A small serine, set in a helix whose face mixes acidic and hydrophobic side chains, lay at the middle of the site studied here. It belongs to the target, a DUF5619 domain-containing protein from a Deltaproteobacteria bacterium, and the binder was a nanobody. All structures were computed, and every verdict on binding is a prediction from a scored model, not a measurement.

Target sequence: MKITVEVRIPDKDISFDEARALAESVASVYSDDPMLLAWYDRQNDRFFPQVTCCDCGDGRPTWEIYADSRGASVKVVDNDGDYVFLFI

Starting nanobody: QVQLVESGGGLVQPGGRLRLSCAASGFSFEFVNMQWYRQSPGTERELVAAIYAVFGLTDYGDSVKGRFTISRDNAKTTVYLEMNSLKPEDTATYYCSARLSGTRYWGRGTQVTVSS

Numbering runs sequentially along each chain and follows no antibody scheme. The central serine was target S25, held by F31 and N33 in the nanobody's first binding loop, CDR1. CDR2 lay near target V26 and V29, and CDR3 near the acidic E24 and D33. At each step a script made two mutations in the nanobody, and the variant was compared with the reference, the best design up to that point.

## Step 1: V54F+F55I

In CDR2, V54 rested against target V26 and F55 against target V29. With V54F+F55I, computed binding went down sharply, and the complex could not be modelled reliably. Both side chains remained hydrophobic, so shape may have mattered more than polarity.

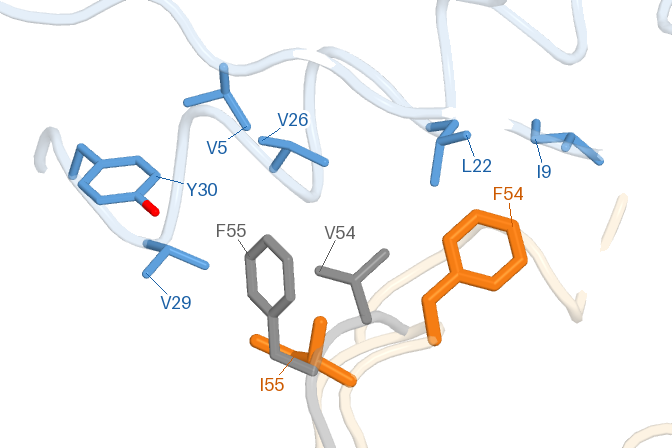
V54F+F55I laid onto the reference pose near target V26, V29 and Y30, with old side chains gray, new ones orange and target residues blue. Each close-up shows one of several predicted models, with close polar atoms joined by dashes; a bond that most other predictions lack is treated as absent in the text.

## Step 2: L57F+S101Q

L57 also touched target V29, while the backbone of S101 in CDR3 was hydrogen-bonded to target E24. L57F+S101Q underperformed badly in silico. Its placement on the target was uncertain, leaving no contacts to explain the loss.

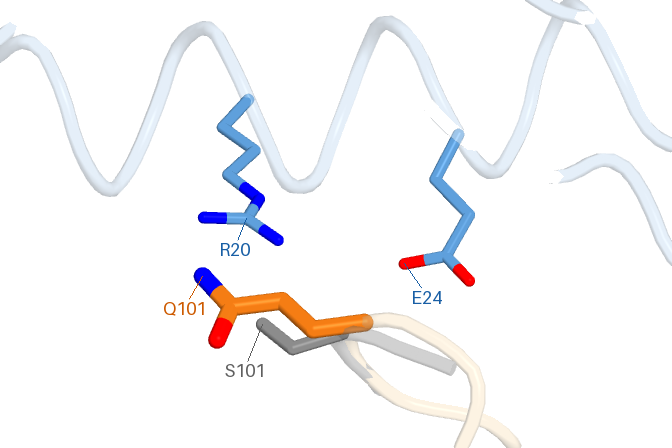
S101Q superimposed on the reference pose, beside target R20 and E24.

## Step 3: S28N+Y52S

Nanobody S28 made a hydrogen bond to target E18, and Y52 lay over target S28 and V29. S28N+Y52S was far inferior by the score, and no dependable binding geometry emerged. Serine offers little of tyrosine's flat packing surface, a possible cause that cannot be separated from S28N.

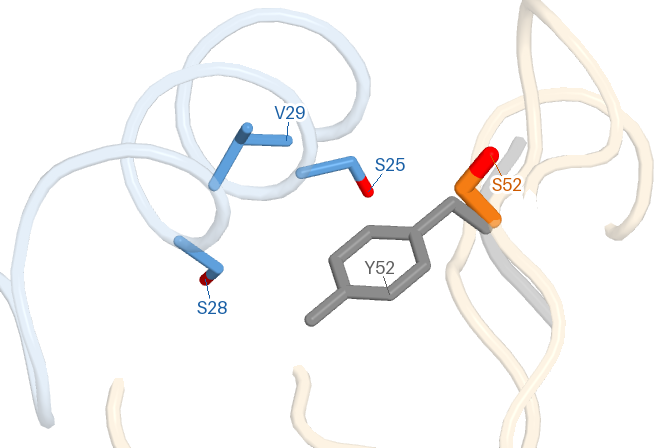
Y52S placed on the reference pose, with target S25, S28 and V29.

## Step 4: F31T+F55V

F31 contacted target K12, I14, E18, A21 and L22 and bonded to S25 through its backbone, while F55 touched V29. F31T+F55V was predicted to diminish binding greatly. The model settled on no clear arrangement, perhaps because two short, branched side chains could not cover the surface that two rings had.

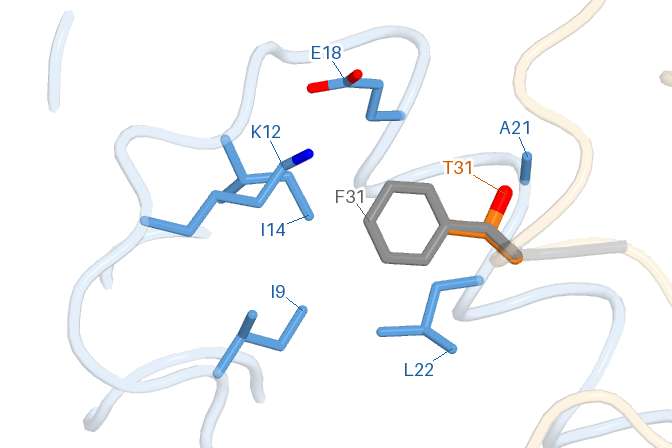
F31T overlaid on the reference pose among target I9, K12, I14, E18, A21 and L22.

## Step 5: R99F+S101F

R99 formed salt bridges with target E24 and D33 and a hydrogen bond to the backbone of P34, and S101 had its backbone bond to E24. With R99F+S101F, computed binding went up substantially, and the variant became the reference.

F99 lay against target E24, D33 and P34. F101 kept the backbone bond and spread over target D17, R20 and A21. Nanobody L100 also reached A21, and R104 took over a salt bridge to D33. Charged residues have carbon-rich stems, and covering these with rings probably gained more than the arginine's exposed salt bridges had provided. The share of each mutation remained unknown.

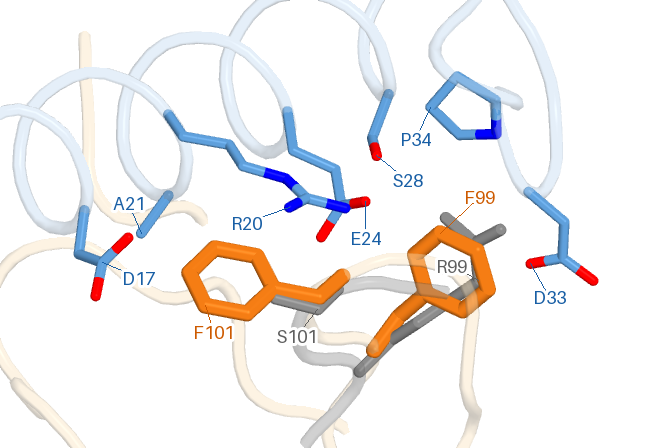
R99F+S101F with target D17, R20, A21, E24, D33 and P34.

## Step 6: E30R+G56N

E30 was paired with target K12, whereas G56 had no consistent partner. E30R+G56N outperformed the reference in silico, and both mutations were carried forward. R30 formed a salt bridge with the neighbouring target D11, nanobody S28 rested against E18, and N56 stayed free of lasting contacts. This target loop offered a partner for either charge, but the contacts did not clearly explain the gain.

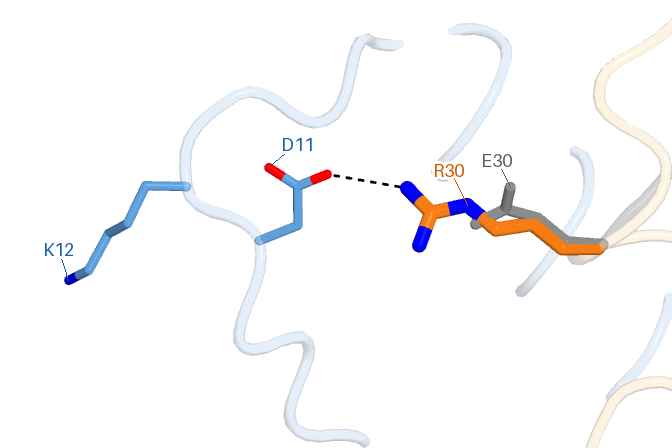
E30R beside target D11 and K12.

## Step 7: F101W+G102L

F101 covered target D17, R20 and A21, and both it and G102 made backbone bonds to E24. F101W+G102L proved inferior by the score. Those bonds survived, W101 added one to the backbone of target D17, and L102 leaned on E24. However, target A21 lost contact with both position 101 and F31, and F99 left E24 and D33. The added bulk may have disturbed the surrounding fit.

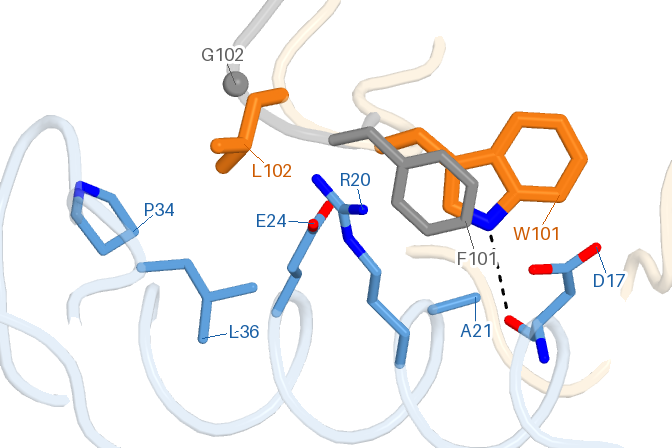
F101W+G102L near target D17, R20, A21 and E24.

## Step 8: Y52E+L100I

Y52 lay over target S28 and V29, and L100 touched A21. Computed binding fell steeply for Y52E+L100I, which could not be positioned with confidence. A carboxylate is plausibly ill suited to a valine on an already acidic helix, although the altered branching at position 100 may also have contributed.

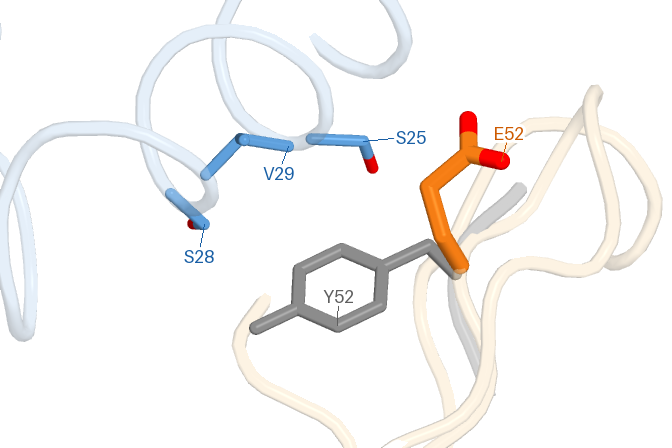
Y52E set onto the reference pose, with target S25, S28 and V29.

## Step 9: F55G+F99L

F55 touched target V29, and F99 touched E24, D33 and P34. F55G+F99L was predicted to diminish binding. L99 retained E24 and P34 but not D33, and G55 made no stable contact. V54 and L57 also came away from the target, and N33 lost a hydrogen bond to S25, suggesting that the CDR2 contacts depended on one another.

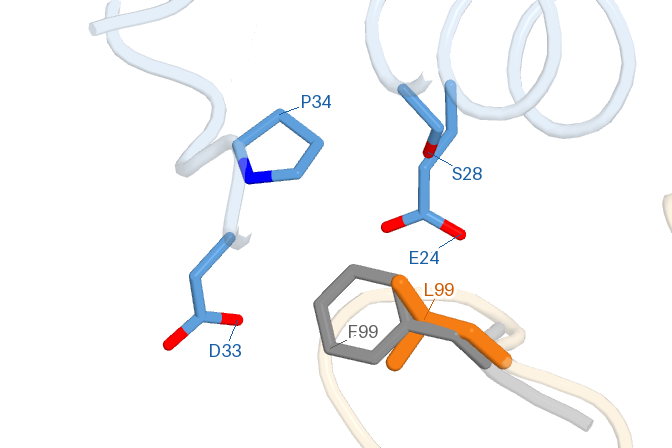
F99L with target E24, S28, D33 and P34.

## Step 10: R30E+A53I

R30 was paired with target D11, and A53 only grazed S25. R30E+A53I was superior by the score and became the reference. The restored E30 returned to target K12, while I53 reached both L22 and S25. Nanobody S28 lost its hold on E18, and N33 gave up one hydrogen bond to S25. New hydrophobic packing against L22 was a likely source of the gain, though A53I was never tested alone.

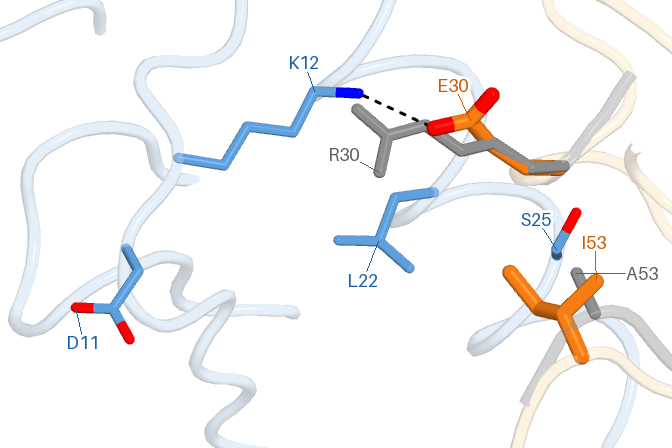
A53I+R30E with target D11, K12, L22 and S25.

## Step 11: Y52R+F55L

Y52 and F55 both sat against target V29. Y52R+F55L underperformed in silico. R52 still touched V29, and both it and N33 gained hydrogen bonds to target S28, but L55, V54 and L57 all lost their footing. The new polar bonds apparently did not make up for the hydrophobic contacts given up.

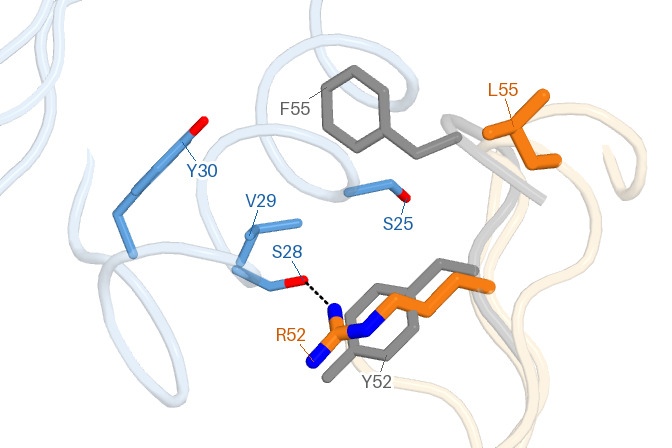
Y52R+F55L beside target S25, S28, V29 and Y30.

## Step 12: N33S+L57P

N33 nestled against target S25, with hydrogen bonds involving the backbone of each, and L57 touched V29. N33S+L57P sent computed binding far down and yielded no trustworthy model of the complex. Serine may have been too short to replace asparagine, or proline may have distorted CDR2.

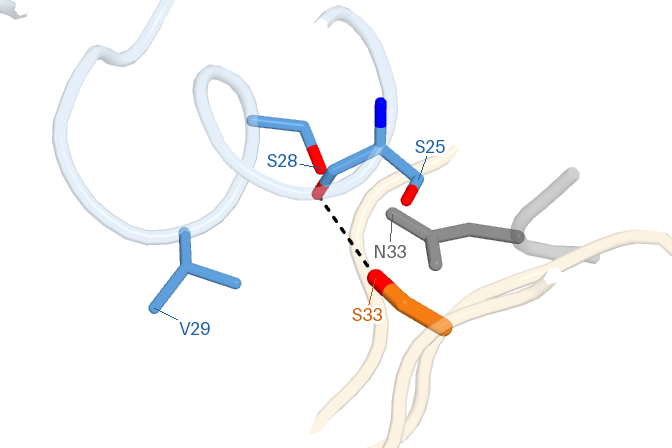
N33S near target S25, S28 and V29.

## Step 13: F99K+F101S

F99 covered target E24, D33 and P34, and F101 covered D17, R20 and A21. F99K+F101S was predicted to diminish binding severely. K99 made only a salt bridge to D33, and S101 kept just R20 and the backbone bond to E24. F31, I53 and V54 each lost a contact, while F55 gained target Y30 and nanobody S28 regained E18. This return to a cation and a serine roughly reversed step 5, supporting the inference that the rings served better than charge pairing.

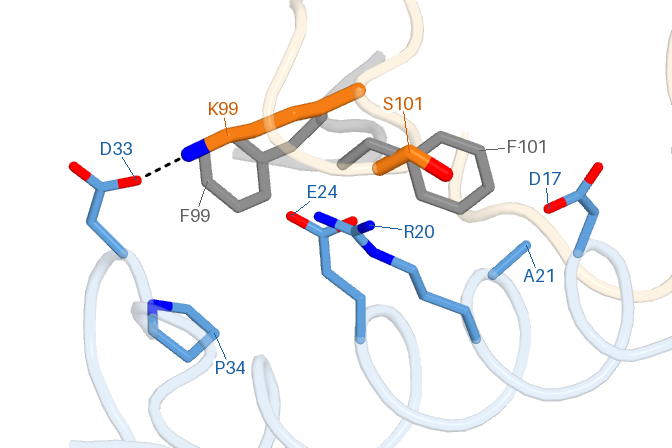
F99K+F101S with target D17, R20, A21, E24, D33 and P34.

## Step 14: N33T+I53P

N33 and I53 both pressed on target S25, and I53 also met L22. By the score, N33T+I53P was markedly inferior. T33 hydrogen-bonded to S25 without asparagine's close packing, and P53 touched S25 alone. V54 and F55 lost target V26 and V29, as might be expected if proline had reshaped the loop.

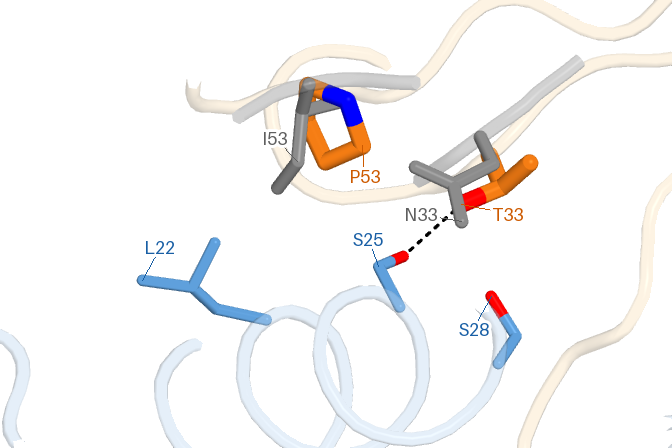
N33T+I53P beside target L22, S25 and S28.

## Step 15: S28D+N33L

Nanobody S28 now only brushed target E18, while N33 held S25. S28D+N33L underperformed by a wide margin in silico, and its orientation on the target was unresolved. Aspartate could have been repelled by E18, and leucine lacks asparagine's hydrogen-bonding amide, so either might have been responsible.

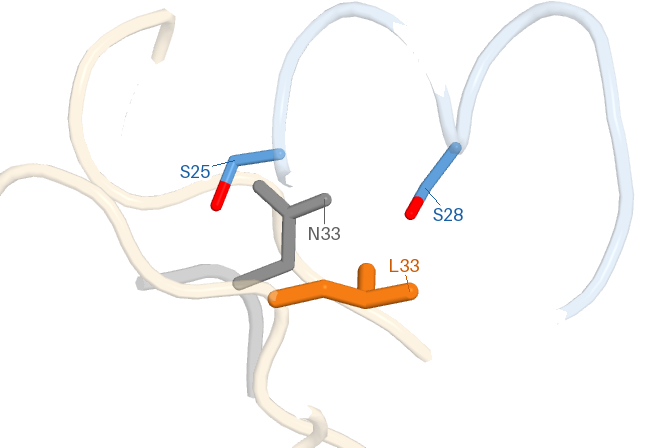
N33L mapped onto the reference pose, with target S25 and S28.

## Step 16: F31L+L57F

F31 by now touched target I9, K12, E18, A21 and L22, and L57 touched V29. Computed binding went down with F31L+L57F. L31 kept only E18, L22 and the backbone bond to S25, and F57 found no steady partner. I53 lost target L22, and F55 lost V29. Leucine seemed too small for the space at position 31, while the extra size at 57 bought no contact.

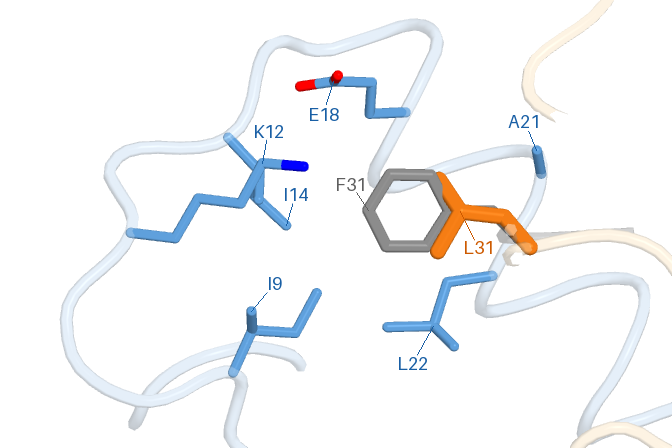
F31L among target I9, K12, I14, E18, A21 and L22.

## Step 17: E30L+F55M

E30 formed its salt bridge with target K12, and F55 rested on V29. E30L+F55M was predicted to diminish binding considerably. L30 engaged nothing consistently, whereas M55 preserved the V29 contact. V54 gained target L22, but I53 lost both L22 and S25, and L57 lost V29. The missing salt bridge and a shifted CDR2 probably shared the cost.

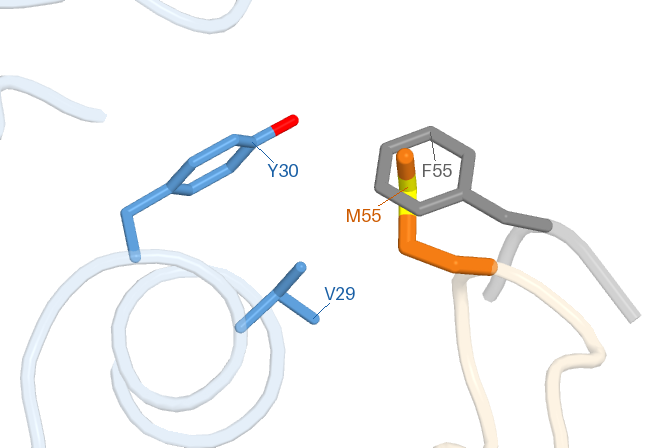
F55M beside target V29 and Y30.

## Step 18: I53F+F101K

I53 fitted against target L22 and S25, and F101 lay across D17, R20 and A21. I53F+F101K scored far below the reference, with no credible bound structure. A ring may have crowded position 53, and lysine at 101 would have brought positive charge near target R20.

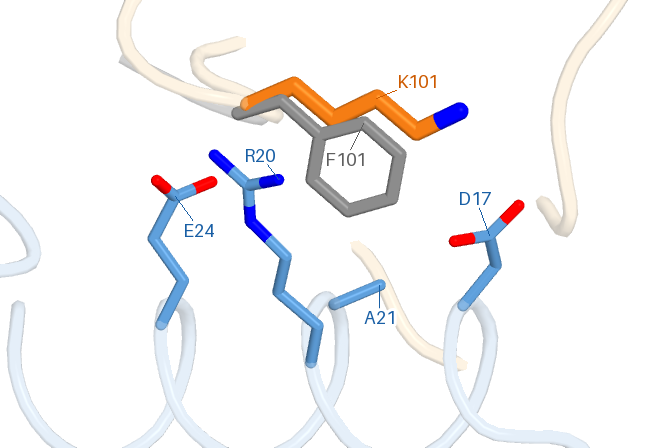
I53F+F101K's lysine at position 101, laid onto the reference pose with target D17, R20, A21 and E24.

## What the predictions favor

The best design was the reference set at step 10, which carried A53I+G56N+R99F+S101F. Its interface was modelled with confidence, and it far outperformed the starting nanobody in silico.

Final nanobody: QVQLVESGGGLVQPGGRLRLSCAASGFSFEFVNMQWYRQSPGTERELVAAIYIVFNLTDYGDSVKGRFTISRDNAKTTVYLEMNSLKPEDTATYYCSAFLFGTRYWGRGTQVTVSS

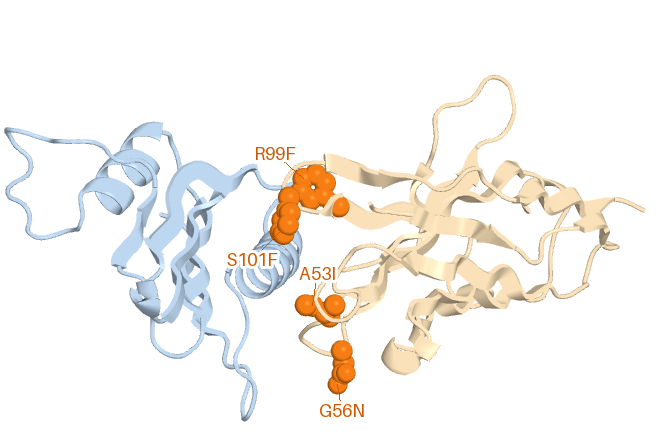
The whole final complex, with the target pale blue, the nanobody pale orange and the side chains that differ from the start as orange spheres.

Because mutations came in pairs, the preferences at single positions remain inferences. Overall, the predictions favored close hydrophobic coverage of the helix, even over its charged residues. In CDR3 this meant phenylalanine at 99 against target E24, D33 and P34, and at 101 against D17, R20 and A21. L100 added contact with A21, the backbone at 101 and 102 bonded to E24, and R104 paired with D33.

In CDR1, the favored residues were a phenylalanine at 31 reaching from target I9 to L22, an asparagine at 33 against S25, and a charged side chain at 30 facing K12 or D11. In CDR2, a branched aliphatic residue at 53 suited target L22, with V54 on V26 and Y52, F55 and L57 gathered around V29.

The predictions argued against shrinking these aromatic residues or replacing them with charged ones, even when a salt bridge or hydrogen bond resulted. They also disfavored variants with proline in CDR2, a replacement for N33, or more bulk than the final design had at 53, 54, 57, 101 or 102.